Designing a minibinder for a response regulator

How can a small protein cover a surface where aromatic and aliphatic side chains lie among charged ones? It has to shield the nonpolar groups from water while leaving the charges solvated or paired. That is the problem posed by this site, formed by helices and loops of a response regulator.

The target sequence, which may be one domain of the protein: MARILLIEDSPTEAAVMVQLLERNGHQVTTAANAEDGIASCKRDKPDLVLMDIILPGMNGFQATRALTRDADTSHIPVLIISTKGQETDRVWGMRQGARDYIVKPPRESELVARIDALLGR

The starting binder, 66 residues long: QKERKEFSKRSNKMFIEVLDEIFDLMTDEEIDEFSREINKLRKDGTEEEFIEALRKWYEGIKRRHQ

Everything said here about structure and binding comes from computed predictions, not measurements. Each trial mutates the best binder so far, called the template, and is compared with it.

1. What happens when Phe23, in the binder's first helix, becomes Val? The mutation is predicted to diminish binding greatly. Phe23 rests against the target's Trp92 and Arg95, whereas the Val variant cannot be placed reliably on the target. Val is probably too short to fill the space left by the ring. The starting design remains the template.

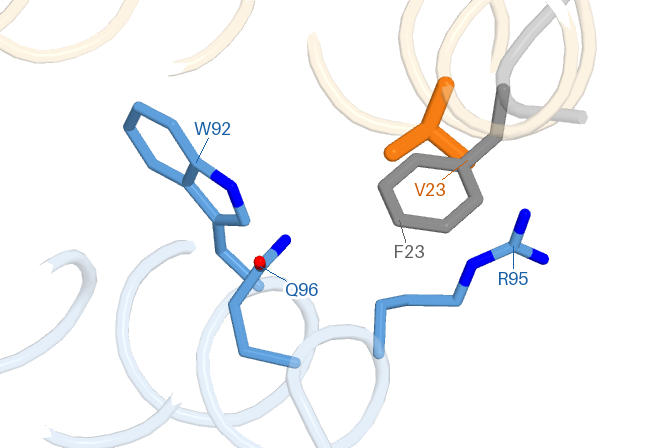
Phe23 to Val, with the old side chain in gray, the new one in orange, and target residues Trp92, Arg95 and Gln96 in blue. Here and below, any dashes link polar atoms that lie close in one sampled model; the description keeps to bonds found in a majority of the models.

2. How does the binder fare with Leu19 to Tyr in helix 1 and Phe34 to Tyr in helix 2? Predicted binding is sharply diminished, and neither mutation is kept. Both original residues touch the target's Trp92, and the variant has no dependable pose. Hydroxyl groups may be costly to bury there, though either mutation could be responsible.

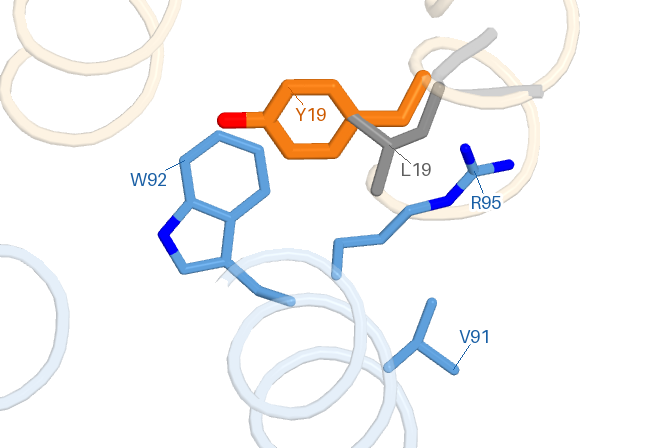
Leu19 to Tyr, overlaid on the template's pose, near target Val91, Trp92 and Arg95.

3. What follows from Asp24 to Thr in helix 1 with Ile31 to Ser in helix 2? The pair is predicted to diminish binding, so the template stands. Asp24 has no consistent target contact, while Ile31 lies against the target's Arg65 and Trp92. The variant's placement is uncertain, but losing the nonpolar bulk of Ile31 seems the likelier cause.

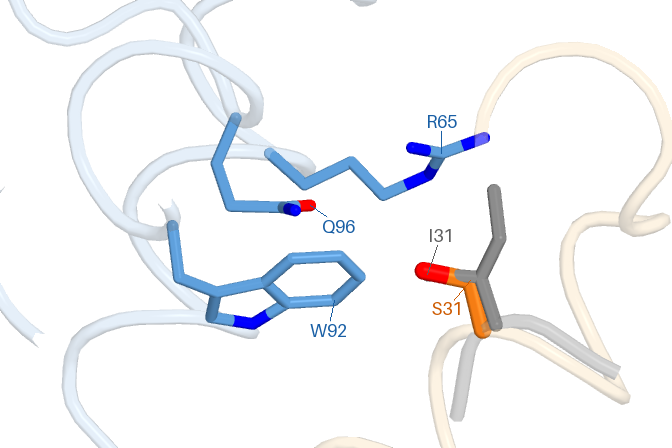
Ile31 to Ser beside target Arg65, Trp92 and Gln96.

4. What is the effect of Phe15 to Val in helix 1 plus Asp32 to Ser in helix 2? They are predicted to diminish binding severely and are dropped. Phe15 covers the target's Thr88 and Trp92, while Asp32 only grazes its Gln62 and Arg65. No trustworthy complex emerges, plausibly because the ring is missing.

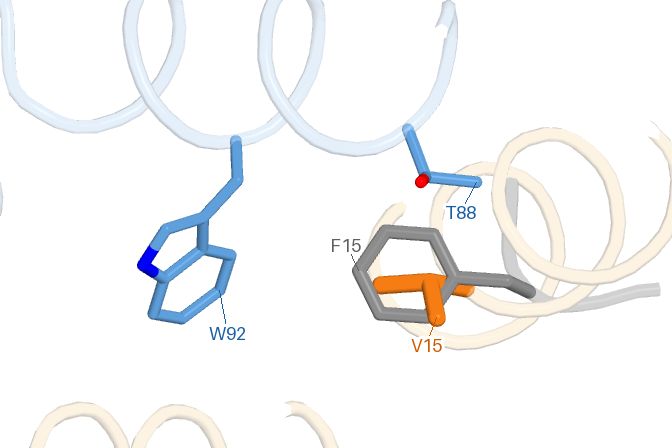
Phe15 to Val, overlaid on the template's pose, with target Thr88 and Trp92.

5. What if Phe15 to Val comes with Asp20 to Tyr, also in helix 1? This pair too is predicted to diminish binding greatly, leaving the template unchanged. It removes both the ring and Asp20's salt bridge to the target's Arg95, and the pose is unresolved. Suspicion falls on the shared Val15, although it is never tested alone.

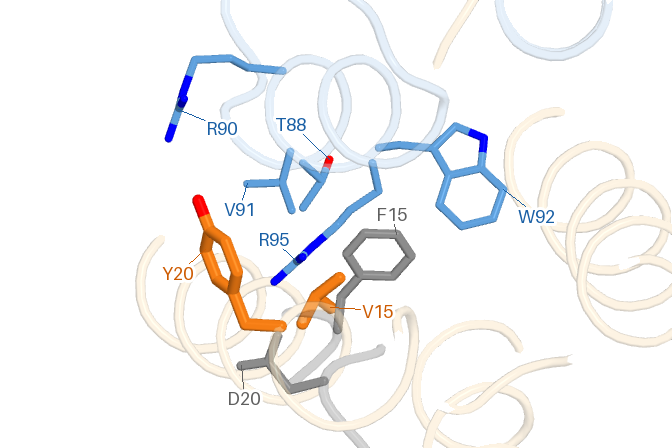
Asp20 to Tyr and Phe15 to Val near target Thr88, Val91, Trp92 and Arg95.

6. What does Asp28 to Tyr do in helix 2? Modelled binding is much diminished, and the mutation is discarded. Asp28 forms salt bridges with the target's Arg65 and Arg69. A neutral ring cannot balance those positive charges, which may be why the variant finds no convincing pose.

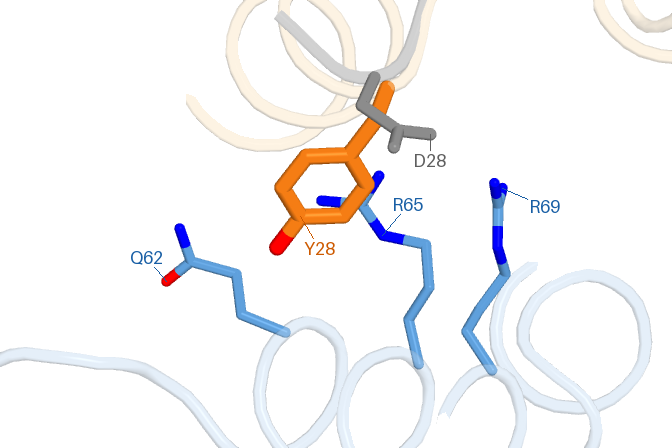
Asp28 to Tyr, overlaid on the template's pose, near target Gln62, Arg65 and Arg69.

7. How do Leu19 to Phe in helix 1 and Arg42 to Ala in helix 2 perform together? They are predicted to diminish binding and are not retained. Leu19 contacts the target's Trp92, and Arg42 hydrogen bonds to its Gln86 and Thr88. Phe may crowd the first site and Ala cannot make those side-chain bonds, but the variant's uncertain pose leaves the cause open.

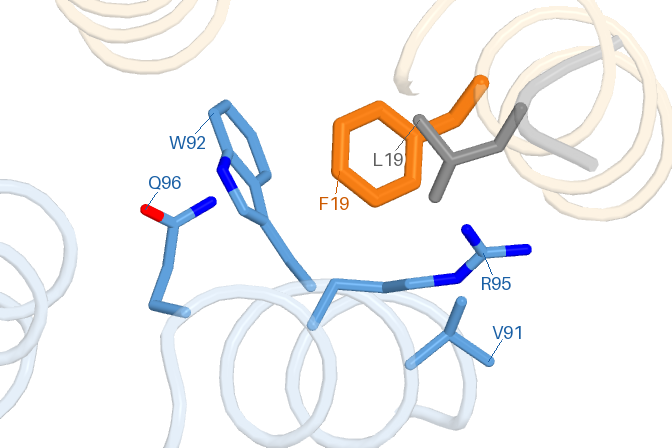
Leu19 to Phe among target Val91, Trp92, Arg95 and Gln96.

8. What comes of Arg4 to Phe in the binder's opening loop with Phe34 to Leu in helix 2? The pair is predicted to boost binding greatly, and this variant becomes the template. Arg4 has a backbone hydrogen bond with the target's Lys84 and a salt bridge with its Asp89, while Phe4 has no lasting contact. Leu34, like Phe, touches target Trp92. Elsewhere, binder Phe15 gains target Val91, binder Asn12 shifts from Thr88 to Glu87, binder Ser35 shifts from Trp92 to Phe61, and binder Arg42 loses its bond to Gln86. The smaller Leu may let the helices settle differently, but neither mutation can be credited alone.

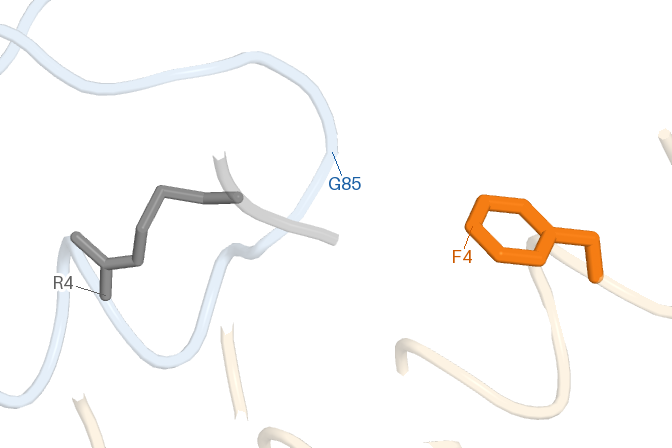
Arg4 to Phe near target Gly85, with the old binder overlaid on the new pose.

9. What happens when Asn39 in helix 2 becomes Met? This is predicted to boost binding, and Met39 joins the template. Asn39 touches only the target's Asn59, whereas Met also reaches its Ile53, Ile54 and Phe61, while binder Ser35 leaves Phe61. A long, flexible, nonpolar side chain appears to suit this largely hydrophobic patch.

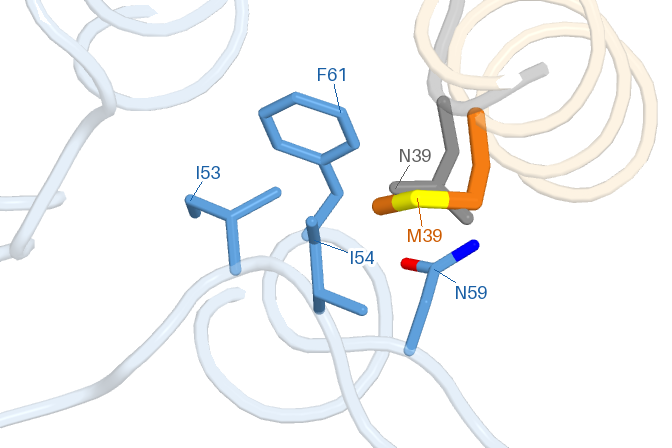
Asn39 to Met with target Ile53, Ile54, Asn59 and Phe61.

10. What results from Leu19 to Ile in helix 1 and Asp28 to Glu in helix 2? Together they boost predicted binding, and both are carried forward. Position 19 still lies against the target's Trp92 and Arg95, and position 28 still pairs with its Arg65 and Arg69. Altered branching or a longer acid might refine the fit, but the unchanged contacts do not explain the gain.

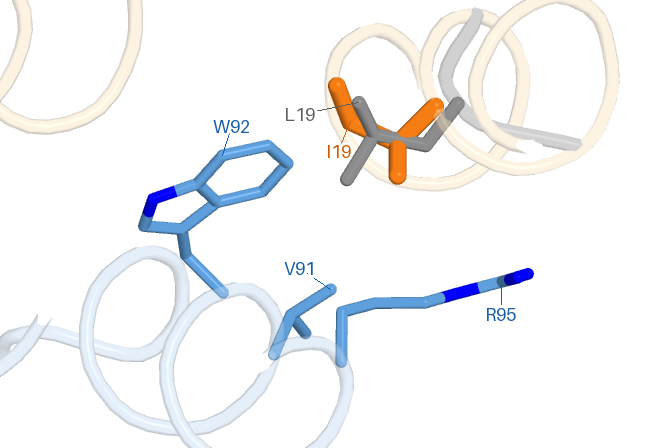
Leu19 to Ile beside target Val91, Trp92 and Arg95.

11. How does the template respond to Phe23 to Tyr in helix 1 with Leu41 to Ile in helix 2? The pair is predicted to diminish binding and is set aside. Tyr23 keeps Phe's contacts with the target's Trp92 and Arg95, adding hydrogen bonds to Arg65 and the Arg95 backbone. Binder position 41 has no regular target contact before or after. The new bonds may not repay the cost of stripping water from the hydroxyl, or Ile41 may disturb its helix.

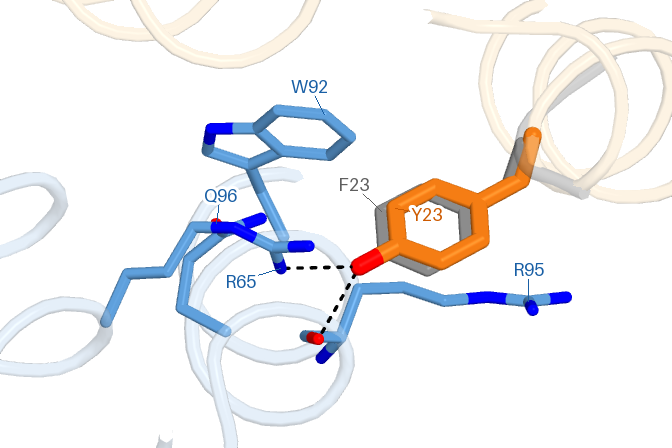
Phe23 to Tyr among target Arg65, Trp92, Arg95 and Gln96.

12. What about Asp20 to Arg in helix 1 and Arg42 to Tyr in helix 2? They are expected to diminish binding, so neither stays. Asp20's salt bridge to target Arg95 gives way to a glancing contact between like charges. Arg42, by now paired with target Asp89, becomes a Tyr that touches Asp89 and hydrogen bonds to Thr88. The lost charge pairs probably outweigh the gains, even though binder Lys2 picks up salt bridges to the target's Asp9 and Asp52 and a contact with its Ile54.

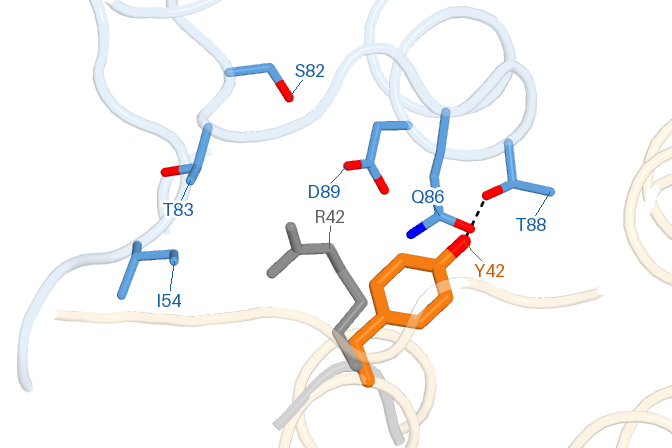
Arg42 to Tyr near target Ile54, Gln86, Thr88 and Asp89.

13. What does Phe50 to Ser do in the binder's third helix? It is predicted to diminish binding sharply, and Phe50 is retained. The ring touches the target's Thr88, whereas Ser makes no stable contact. So large an effect suggests that Phe50 may also support the binder's own core.

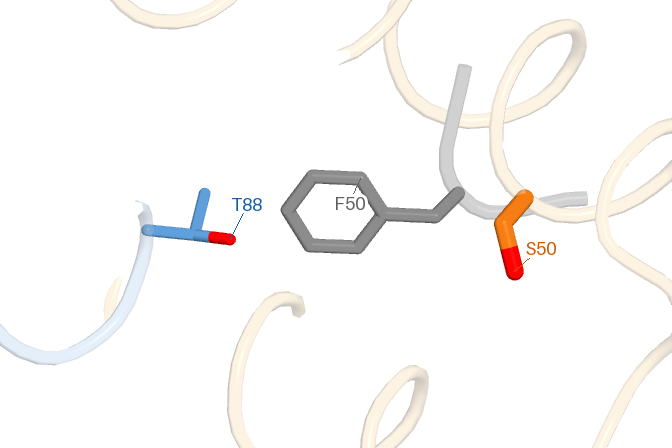
Phe50 to Ser beside target Thr88.

14. How does Phe15 to Trp in helix 1 turn out? Predicted binding is greatly diminished, and the template holds. Phe15 meets the target's Thr88, Val91 and Trp92, but Trp retains only Thr88. Taken with the Val variants, this suggests a space sized for Phe, which a larger ring fits poorly and a small side chain underfills.

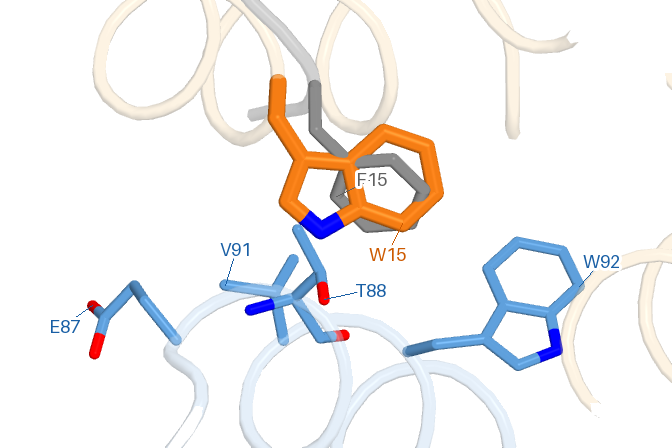
Phe15 to Trp with target Glu87, Thr88, Val91 and Trp92.

15. What is the result of Arg36 to Asp and Glu37 to Ile, neighbors in helix 2? They are predicted to diminish binding severely and are not adopted. Arg36 only brushes the target's Asn59 and Gln62, while Asp36 hydrogen bonds to both. Position 37 has no steady partner either way. Binder Asp32 and Ser35 rearrange their contacts around the same target residues, binder Lys43 gains Ile54, and binder Met39 loses Phe61. That lost packing or a less stable helix may be responsible, but the contacts give no clear explanation.

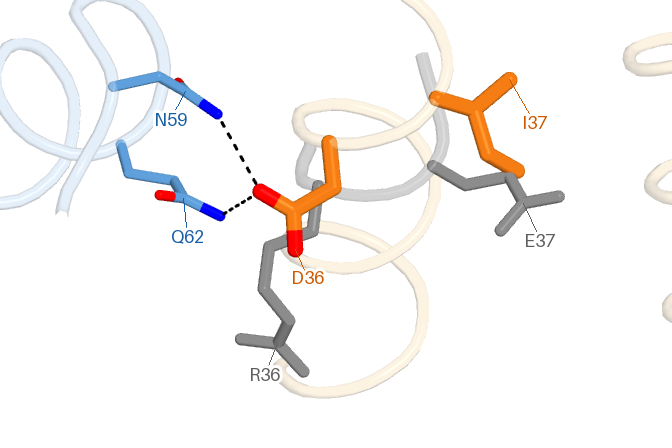
Arg36 to Asp and Glu37 to Ile with target Asn59 and Gln62.

16. What happens with Ile38 to Leu in helix 2? Predicted binding is essentially unchanged, and the template keeps Ile. Ile38 touches the target's Phe61 and Trp92, while Leu touches only Trp92. Either aliphatic shape seems adequate here.

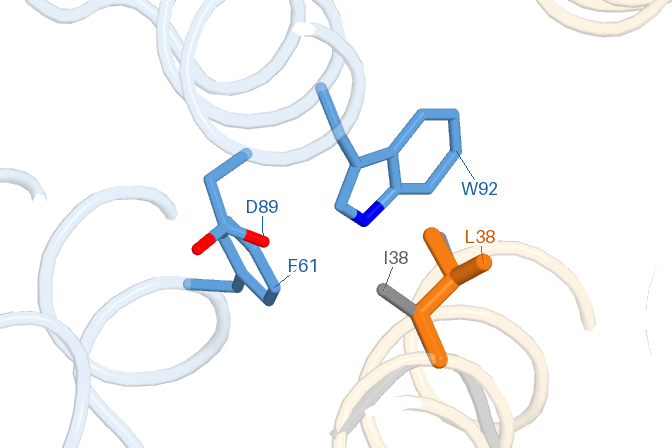
Ile38 to Leu near target Phe61, Asp89 and Trp92.

The best design is the template from trial 10. It carries Arg4 to Phe, Leu19 to Ile, Asp28 to Glu, Phe34 to Leu and Asn39 to Met. Together these are predicted to boost binding greatly over the start, and the interface is modelled with confidence.

Its sequence: QKEFKEFSKRSNKMFIEVIDEIFDLMTEEEIDELSREIMKLRKDGTEEEFIEALRKWYEGIKRRHQ

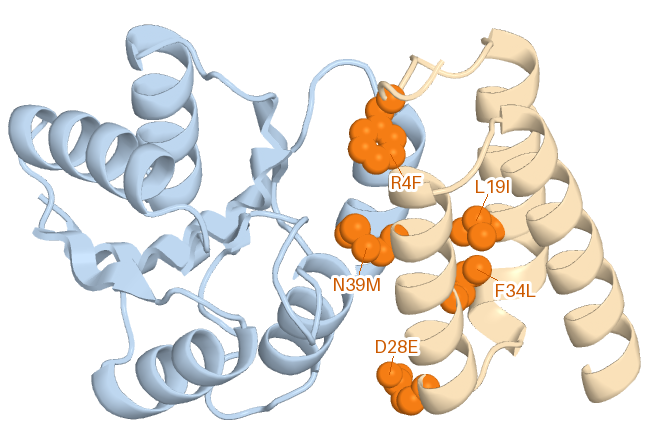
The whole final complex, with the target in pale blue, the binder in pale orange, and side chains that differ from the start as orange spheres.

What does this target want from a binder? The predictions favor a nonpolar cluster around target Trp92, built from Phe at binder positions 15 and 23 and aliphatic side chains at 19, 31, 34 and 38. They also favor Met39 against the target's Ile53, Ile54 and Phe61, and Phe50 against its Thr88. Around this cluster they favor complementary charges: an acid at 28 for target Arg65 and Arg69 and, on the weaker evidence of paired mutations, Asp20 for target Arg95 and Arg42 for target Asp89.

The predictions argue against shrinking binder Phe15, Phe23 or Phe50, enlarging Phe15, or giving up those charge pairs. Less certainly, they disfavor hydroxyl groups at binder positions 19, 23, 31 and 34. Extra hydrogen bonds do not by themselves ensure better predicted binding.